# Fitting an antibody Fv to a cysteine-rich CPXCG protein

A tyrosine wedged between a proline and a pair of cysteines is the landmark of this site. Its loop belongs to the target, a small cysteine-rich CPXCG protein from Gammaproteobacteria, and lies beside strands bearing acidic and hydrophobic side chains.

The target sequence: MNEERLDTRPIHCPYCNMPFELLVDASQGSHETWEDCPYCCAPIQLRIIVSPYDGELEDVLVGRDDEVL

The starting antibody Fv: VH: EVQLVQSGAEVKKPGASVKVSCKASGYTFELHPIHWVRQAPGQGLEWIGGIFPLNDLTYYRRKFQGRVTMTADTSTSTVYMELSSLRSEDTAVYYCARYLVGVYYSSGAFDYWGQGTLVTVSS VL: DVQVTQSPSSLSASVGDRVTITCRSSQSIPERYGRYKLSWYLHKPGKAPQLLIYDASTRASGVPDRFSGSGSGTDFTLTISSLQPEDFATYYCLQGEGSSFTFGQGTKVEIK

Structure prediction before any mutation:
């Protein structure tokens, strides 16, 4: 189930600097993923950090595809 | 009403360059990437590259890297595609297309297209 | 890097026929919230391509409901439930991944 229970987080694209609301599935726990910018199409590297104690989204680290997060 | 209007047909010799324009209207120009797609005679559609006019961020298909340059002029709402070192196989109809901007994620689609510009490369 | 293959390359059909075109990607297309970055276009000689379907199954504005898209993973399908005279054209699928875009080779739908 990946419907309406998803978190959103405002981020800025590291390439074009446009702000947008990132949809995040915190039910997976902490993980790494990718998302293309909804404006410039560029691949954004994401590190999703979820608390192991309450399952809440703690942070989203954002970078270009050549960065280490 | 969204419109993309391209410059007229061009005839070029091998080794020359061509610059095709795409004038946009009916939307906020700088907030939508413009991509270029071509179709050579008897062939399918082939993606060339795109530009995000807000910050001139460009991405080119590897095949065209080094021969293509895309630029944008926000004061005239116009994108240009320049293809250099032309060969006979570059003969094609060239289209500009507007990227369908998504709310949460990239759509991967092109919602409005220019009318096309025929570029003929012959000796 | 991603390769996209359509089938068939061409077909002949009559007005009223149900037409199915398949698009196959060399790599599985990631699913996000029930959506896949796969779109379908109609193209007639002398005219600009026209977006029909995006996100694999969403009809673009103004596109008749006889056009539908489906699929997941590597296999996607465009269906025309009842072919009309204006539907004789070449159809293309498009896969977008990051800042890279790949068209299928096209499927020409001809009058029988």
């Amino acid at each position: 189930m990946n419907e309406e229970r998803l978190d959103t987080r405002p981020i800025h694209c590291p390439y074009c600097n446009m702000p947008f609301e990132l949809l995040v599935d915190a039910s997976q726990g902490s993980h790494e993923t990718w998302e293309d910018c909804p404006y410039c199409c560029a691949p954004i590297q994401l590190r999703i950090i979820v608390s192991p104690y309450d399952g809440e989204l703690e942070d989203v680290l954002v970078g270009r595809d050549d960065e280490v997060l | 009403e969204v419109q993309l209007v391209q410059s007229g047909a061009e005839v070029k010799k091998p080794g020359a360059s061509v610059k095709v324009s795409c004038k946009a209207s009916g939307y906020t120009f700088e907030l939508h990437p413009i991509h270029w797609v071509r179709q050579a005679p008897g062939q399918g559609l082939e993606w060339i590259g795109g530009i995000f006019p807000l910050n001139d961020l460009t991405y080119y298909r590897r095949k065209f890297q080094g021969r293509v340059t895309m630029t944008a002029d926000t004061s005239t709402s116009t994108v240009y595609m320049e293809l250099s070192s032309l060969r006979s196989e570059d003969t094609a109809v060239y289209y500009c297309a507007r990227y369908l901007v998504g709310v949460y994620y990239s759509s991967g689609a092109f919602d409005y297209w220019g009318q096309g510009t025929l570029v003929t490369v012959s000796s | 890097d991603v390769q996209v293959t359509q089938s068939p390359s061409s077909l002949s059909a009559s007005v009223g026929d149900r037409v199915t075109i398949t698009c196959r990607s060399s790599q599985s297309i990631p699913e996000r919230y029930g959506r896949y970055k796969l779109s379908w276009y109609l193209h007639k000689p002398g005219k600009a391509p026209q977006l029909l379907i995006y996100d694999a199954s969403t009809r673009a504005s103004g596109v008749p409901d006889r056009f539908s898209g489906s699929g997941s993973g590597t296999d996607f399908t465009l269906t025309i439930s009842s072919l009309q005279p204006e539907d004789f054209a070449t159809y293309y699928c498009l896969q977008g991944e990051g800042s890279s875009f790949t068209f299928g080779q096209g499927t020409k739908v001809e009058i029988k």

All structures and binding effects described here come from computation, not measurement. Numbering runs sequentially along each chain, without an antibody numbering scheme, and binder residues are marked VH or VL.

At the start, VH P33, F52 and V101 gather around that tyrosine, target Y39. VL R32 and K37 pair with target E35 and D36, respectively, while VH Y104 and VL Y33 meet target L23. Each variant is built on and compared with the baseline, the best design so far.

## 1. VH Y99H

If VH Y99H is engineered into this binder, the target is predicted to find it a tighter partner. This CDR-H3 position rests against target C41 with either ring. Elsewhere, VH S106 gains contact with target C41, while VH F52 leaves target M18, VL R32 loses its salt bridge to target E35, and VL S99 loses its backbone hydrogen bond to target C41. The smaller histidine may fit better beside the cysteine loop, although the contacts alone do not explain the gain. This variant becomes the baseline.

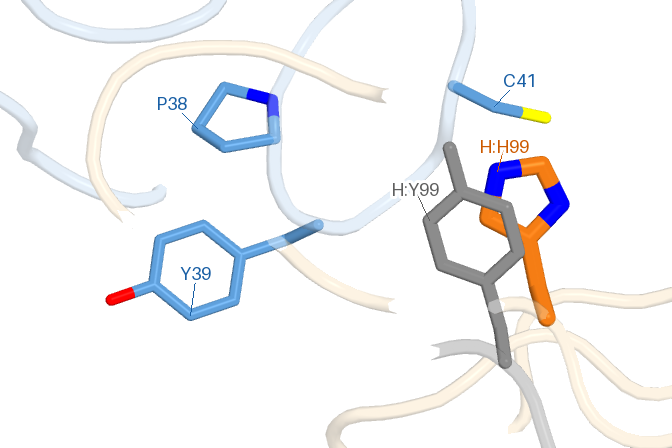
VH Y99H beside target P38, Y39 and C41, with the old side chain in gray, the new one in orange and target residues in blue. The close-ups each come from a single predicted structure, whose polar contacts are dashed; a bond that most other predictions lack is treated as absent in the text.

## 2. VH S106G and VL Y33D

Here's what VH S106G with VL Y33D does to this binder: it sharply lowers predicted affinity. In the baseline, VH S106 touches target D36 and C41 and shares a backbone hydrogen bond with the former. VL Y33, in CDR-L1, covers target M1, L6 and L23 and hydrogen-bonds to the L23 backbone. The variant cannot be placed reliably. Aspartate plausibly suits that greasy patch poorly, and glycine may loosen CDR-H3, but their effects cannot be separated.

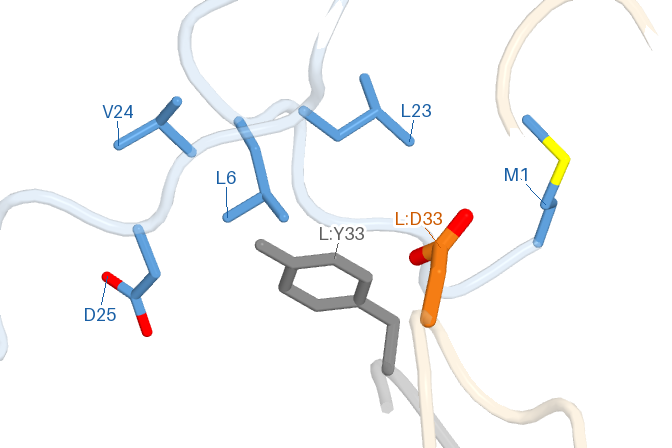
VL Y33D with target M1, L6, L23, V24 and D25.

## 3. VH L31Y, VH S106T and VL Y33F

Consider VH L31Y, VH S106T and VL Y33F together. Relative to the baseline, modelled affinity is lowered. VH Y31 in CDR-H1 still meets target M18, and VH T106 still meets target D36 and C41. VL F33 keeps target L6 and L23 but loses M1 and, lacking a hydroxyl, the hydrogen bond. At target E35, VL R32 regains its salt bridge while VH Y105 loses contact. Either the added VH bulk or the missing hydroxyl could be responsible.

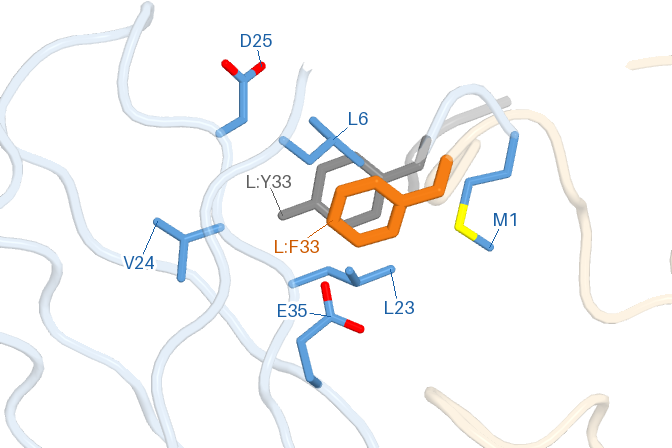
VL Y33F near target M1, L6, L23 and D25.

## 4. VH Y104I

The VH Y104I variant's computed affinity, compared with that of the baseline, is much lower. The CDR-H3 tyrosine lies across target E21 and L23, and with isoleucine no dependable binding arrangement emerges. Because this substitution comes alone, the loss belongs to it. A broad ring can probably cover this strand surface in a way that a short, branched side chain cannot.

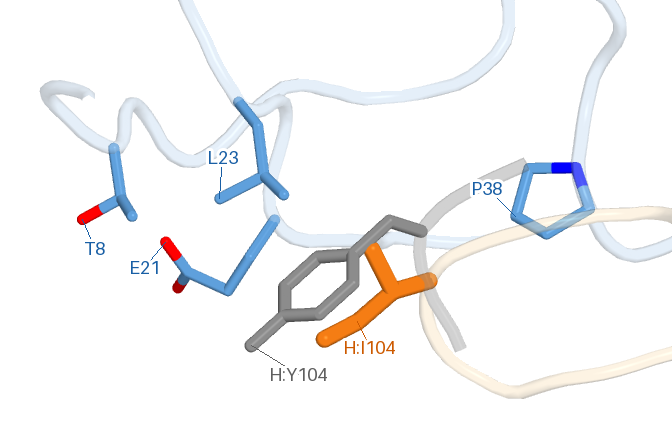
VH Y104I with target T8, E21, L23 and P38.

## 5. VH L31H, VH Y104F and VL Y33K

For the variant with VH L31H, VH Y104F and VL Y33K, predicted affinity falls steeply. The original side chains all touch hydrophobic groups: VH L31 meets target M18, and the tyrosines share target L23. The new complex is too uncertain to read. Putting histidine and charged lysine against such surfaces may be costly, as may removing the hydroxyl of VH Y104.

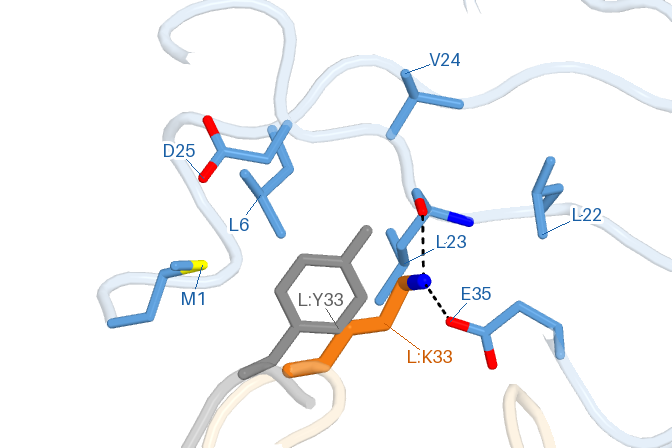
VL Y33K beside target M1, L6 and the strand from L22 to D25.

## 6. VL R32K and VL K37R

With VL R32K and K37R engineered in, the target is expected to find this binder a looser partner. In the baseline's CDR-L1, VL R32 leans on target W34 and hydrogen-bonds to its backbone, while VL K37 forms salt bridges with target E35 and D36. The variant yields no trustworthy geometry. Both substitutions preserve charge, which suggests that reach or hydrogen-bonding shape matters in at least one of these positions.

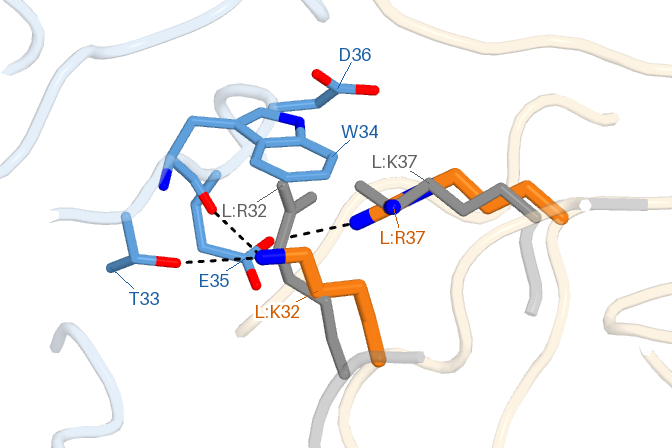
VL R32K and K37R alongside target T33, W34, E35 and D36.

## 7. VH T28D, VL S99R and VL S100T

Here's what VH T28D, VL S99R and VL S100T do together: they greatly lower computed affinity. Of the original residues, only VL S99 in CDR-L3 reaches the target, grazing C41 and P43. A long arginine might crowd that spot, but the variant's placement is unresolved, so contacts cannot confirm this.

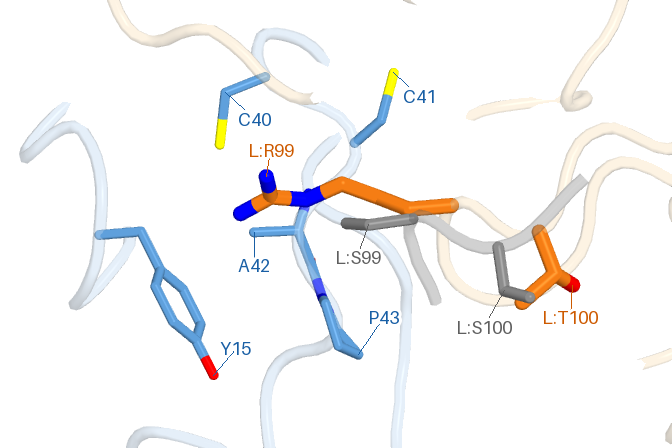
VL S99R and S100T with target Y15, C40, C41, A42 and P43.

## 8. VH G102N and VL R35K

Consider VH G102N with VL R35K. Predicted affinity is lowered relative to the baseline. VH position 102 only brushes target P38 before and after, and neither residue at VL position 35 holds a lasting contact. VH V103 gains a backbone hydrogen bond to target E21 and VL R32 a salt bridge to target E35, but VH Y105 and S106 slip off target E35 and C41, respectively. This mixed exchange leaves the loss unexplained.

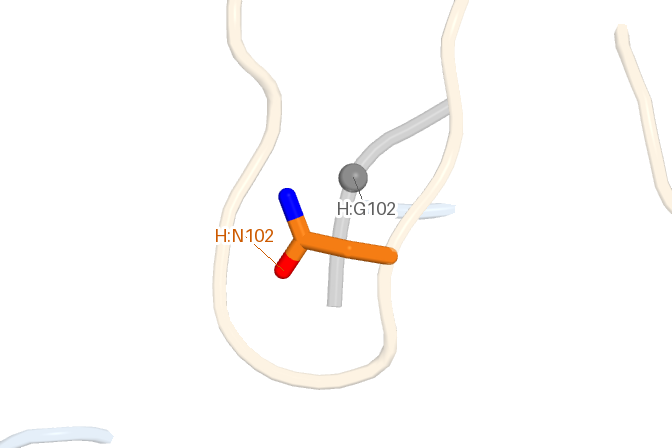
VH G102N, with no target residue near enough to be drawn.

## 9. VH V103W and VL Y33D

With VH V103W and VL Y33D, modelled affinity is far below the baseline's. VH V103 only skims target F20 and P38, and whether tryptophan fits there is unclear, since the variant has no well-defined pose. VL D33 again replaces the ring that covers target L6 and L23. Both variants carrying this aspartate fare very badly, which casts suspicion on it without isolating it.

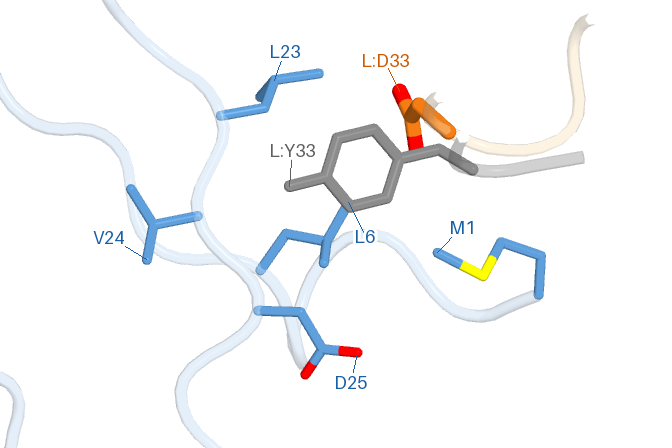
VL Y33D, laid onto the baseline's pose, with target M1, L6, L23, V24 and D25.

## 10. VL I29L

For the VL I29L variant, predicted affinity stays about level. Neither isomer makes a persistent target contact from this CDR-L1 position, which probably explains the tolerance. VL R32 picks up a salt bridge to target E35 and VL S99 settles against target C41, with no clear benefit. The baseline still carries only VH Y99H.

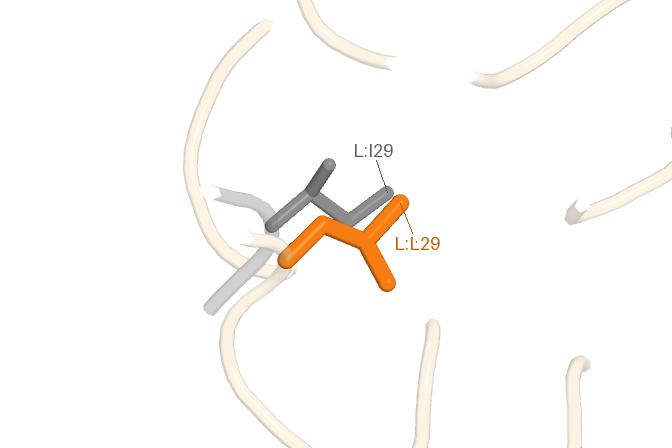
VL I29L, with no target residue within drawing distance.

## 11. VH P33S and VL Y33F

If VH P33S and VL Y33F are introduced, the target is predicted to find the binder a tighter partner. In CDR-H1, VH P33 presses on target Y39 and C40, whereas serine only grazes Y39 and C41. VL F33 gives up target M1 and the hydrogen bond to L23, but keeps its hold on L6 and L23 and extends to V24 and D25. VH G102 gains a backbone hydrogen bond to target P38, and VL R32 a salt bridge to target E35.

Phenylalanine may sit more fully on the strand, or serine may let neighbouring loops adjust. VL Y33F also appears in the unsuccessful variant 3, so it cannot simply take the credit. Both substitutions join the baseline.

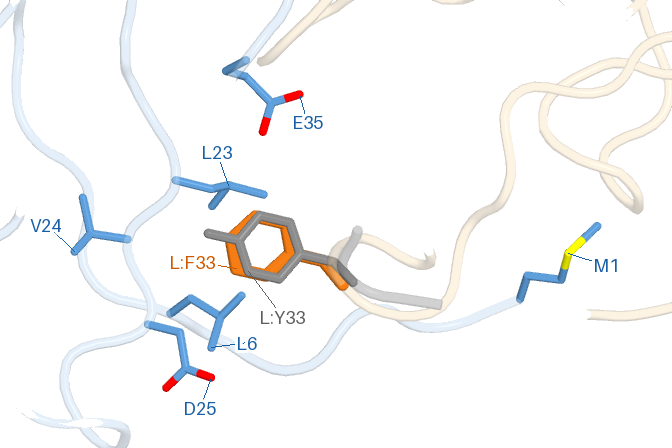
VL Y33F with target M1, L6, L23, V24, D25 and E35.

## 12. VH S107P, VL E97R and VL S100T

Here's what VH S107P, VL E97R and VL S100T do to this binder: they raise its computed affinity. VL E97 in CDR-L3 holds a negative charge close to target D36, and arginine reverses that charge while lightly touching target W34, D36 and P43. The other two positions make no steady contact before or after.

VH H99 now hydrogen-bonds to the backbone of target Y39 and VL R32 to that of target L23, and VL R35 pairs with target E35. The bond from VH G102 to target P38 disappears. Relief of repulsion is an attractive explanation, though proline might also stiffen CDR-H3. All three substitutions are carried forward.

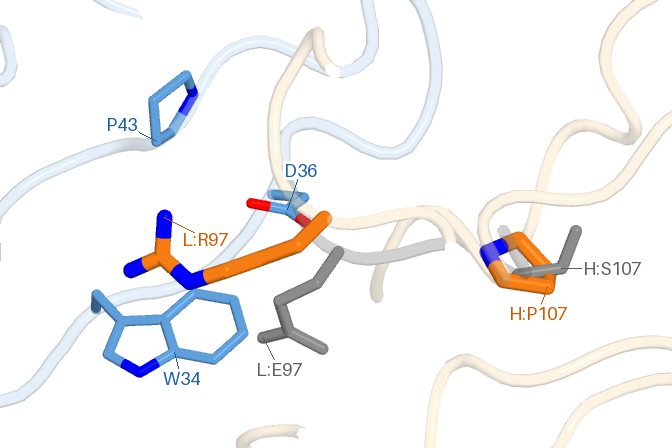
VL E97R and VH S107P with target W34, D36 and P43.

## 13. VH F52I, VH Y104M and VH S106R

Consider VH F52I, Y104M and S106R. Modelled affinity is drastically lowered, and the binder shifts on the target. In CDR-H2, VH I52 meets target A42 instead of C16, Y39 and C40. VH M104 loses target E21 and L23, while VH R106 touches target D36 and C41 without serine's backbone hydrogen bond. VH L31 and L54 leave target M18, and new CDR-H2 contacts with target Y15, C40 and P43 apparently fail to compensate. Removing both rings probably takes away supports for the original pose.

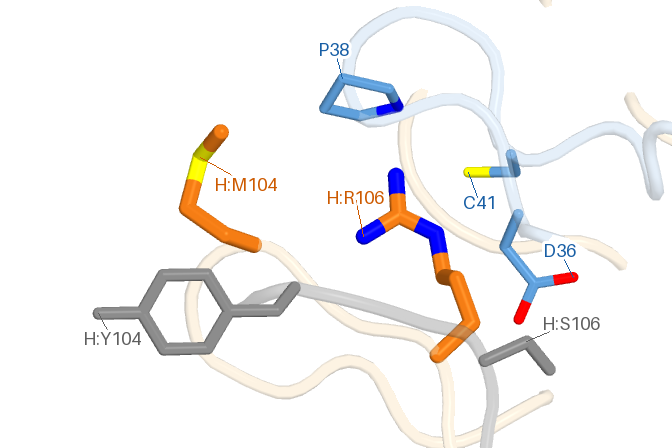
VH S106R and Y104M with target D36, P38 and C41, the old binder laid onto the new pose.

## 14. VL K37R

The VL K37R variant's predicted affinity is about the same as the baseline's. Arginine keeps the salt bridge to target D36 but drops the one to E35, while VH G102 and VL R32 gain hydrogen bonds to the backbones of target P38 and W34, respectively. This tolerance points toward VL R32K as the trouble in variant 6, although the baseline has since changed. Lysine is retained.

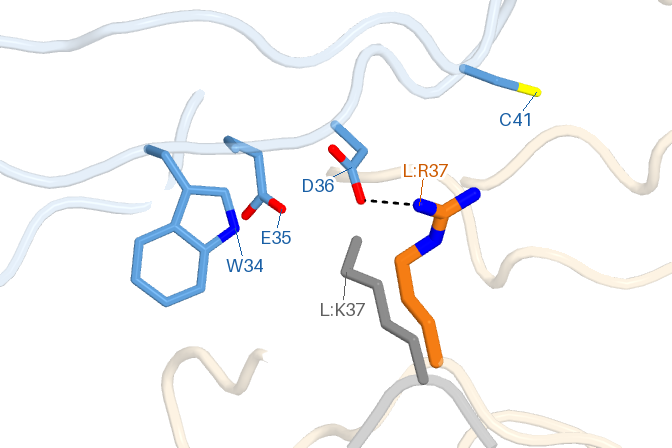
VL K37R near target W34, E35, D36 and C41.

## 15. VH L31F and VH Y105V

For the variant with VH L31F and Y105V, computed affinity falls. The new residues still touch target M18 and E35, respectively. VH G102 regains its bond to target P38, but VL R35 loses its salt bridge to target E35. Valine may cover the glutamate less well, or a ring may be awkward at VH position 31, which would also fit variant 3.

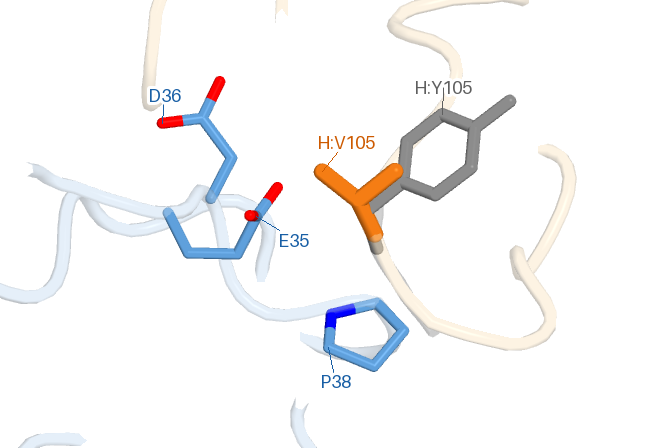
VH Y105V with target E35, D36 and P38.

## 16. VH G102A

If VH G102A is built in, the target is expected to find the binder an essentially unchanged partner. Alanine, like glycine, just brushes target P38. VH V101 gains contact with target P38 and VL R32 with target W34, while VH H99 loses its hydrogen bond to target Y39 and VL R35 and K37 release target E35. These changes may roughly cancel, and glycine stays.

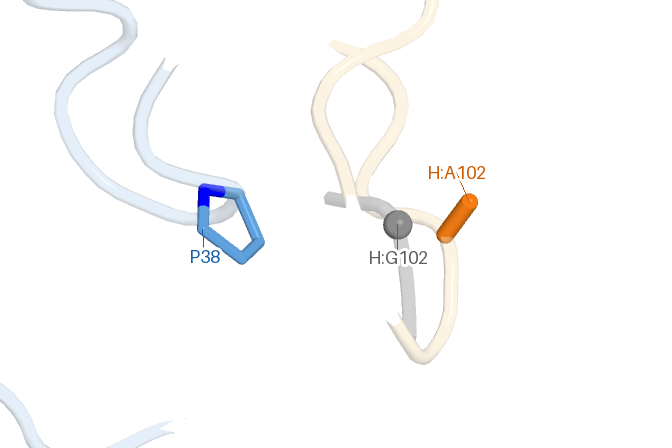
VH G102A next to target P38.

## 17. VH F52A and VL R97L

Here's what VH F52A with VL R97L does: it severely lowers predicted affinity. VH F52 spans target C16, Y39 and C40, whereas alanine reaches only C40. VL L97 rests on target W34 but offers no positive charge near D36. VH V101 gains target P38, while the VH H99 hydrogen bond to target Y39 and the VL R35 salt bridge to target E35 vanish. As in variant 13, the missing ring is a likely contributor, though it is never removed alone.

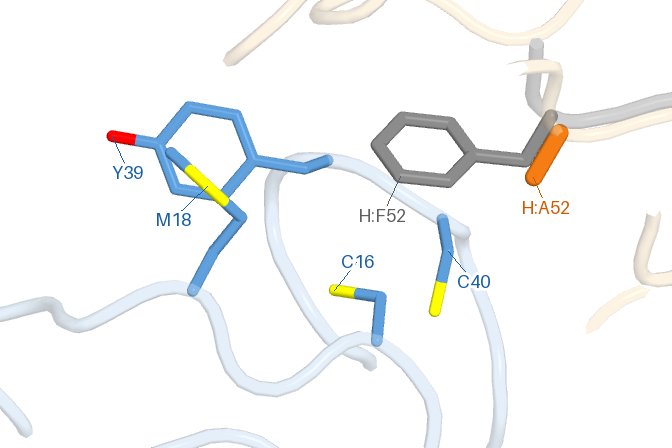
VH F52A with target C16, M18, Y39 and C40.

## 18. VL K37I

Consider VL K37I. Modelled affinity is neither clearly raised nor lowered. Isoleucine abandons the salt bridges to target E35 and D36 and makes no lasting contact. VL R32, F33 and R35 also lose links to target L23, D25 and E35, respectively, while VH G102 bonds to target P38 and VL R97 settles on target W34. Nearby arginines may supply enough positive charge, a reminder that a visible salt bridge need not be essential. The baseline stands.

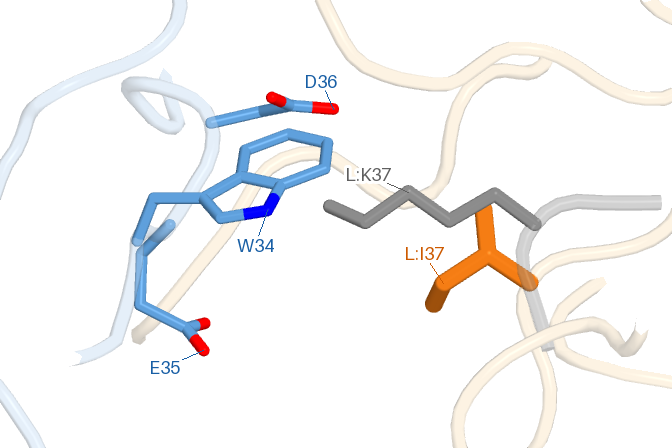
VL K37I beside target W34, E35 and D36.

## What this target wants from a binder

The best design is variant 12, carrying VH P33S, Y99H and S107P with VL Y33F, E97R and S100T. Its predicted binding is far better than the starting design's, and its interface is modelled with moderate confidence.

Its sequence: VH: EVQLVQSGAEVKKPGASVKVSCKASGYTFELHSIHWVRQAPGQGLEWIGGIFPLNDLTYYRRKFQGRVTMTADTSTSTVYMELSSLRSEDTAVYYCARHLVGVYYSPGAFDYWGQGTLVTVSS VL: DVQVTQSPSSLSASVGDRVTITCRSSQSIPERFGRYKLSWYLHKPGKAPQLLIYDASTRASGVPDRFSGSGSGTDFTLTISSLQPEDFATYYCLQGRGSTFTFGQGTKVEIK

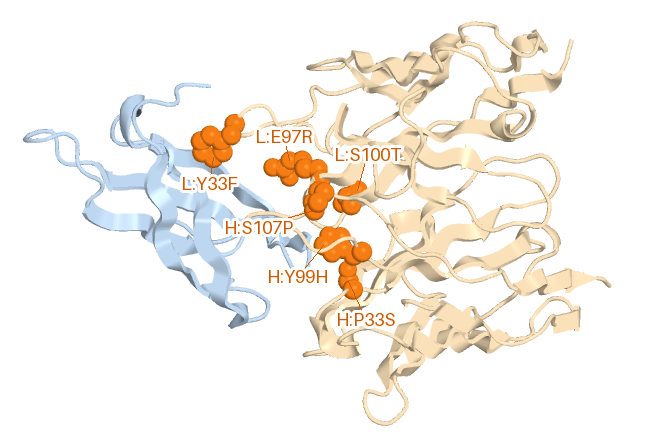
The whole final complex, with the target in pale blue, the binder in pale orange and side chains that differ from the start as orange spheres.

The predictions favor aromatic side chains at VH 104 over target E21 and L23, at VH 52 across target C16, Y39 and C40, and at VL 33 on target L6 and L23. Of these, only the tyrosine at VH 104 is supported by a lone substitution. Beside target C41, they prefer histidine to tyrosine at VH 99.

Around target E35 and D36, they favor a positive VL surface, apparently with arginine at VL 32 and VL 97, although VL 37 accepts lysine, arginine or isoleucine. They argue against trading the interface rings for aliphatic side chains. On the less direct evidence of combined substitutions, they also discourage a charge of either sign at VL 33, an acid at VL 97, and replacing VH L31 or VH S106.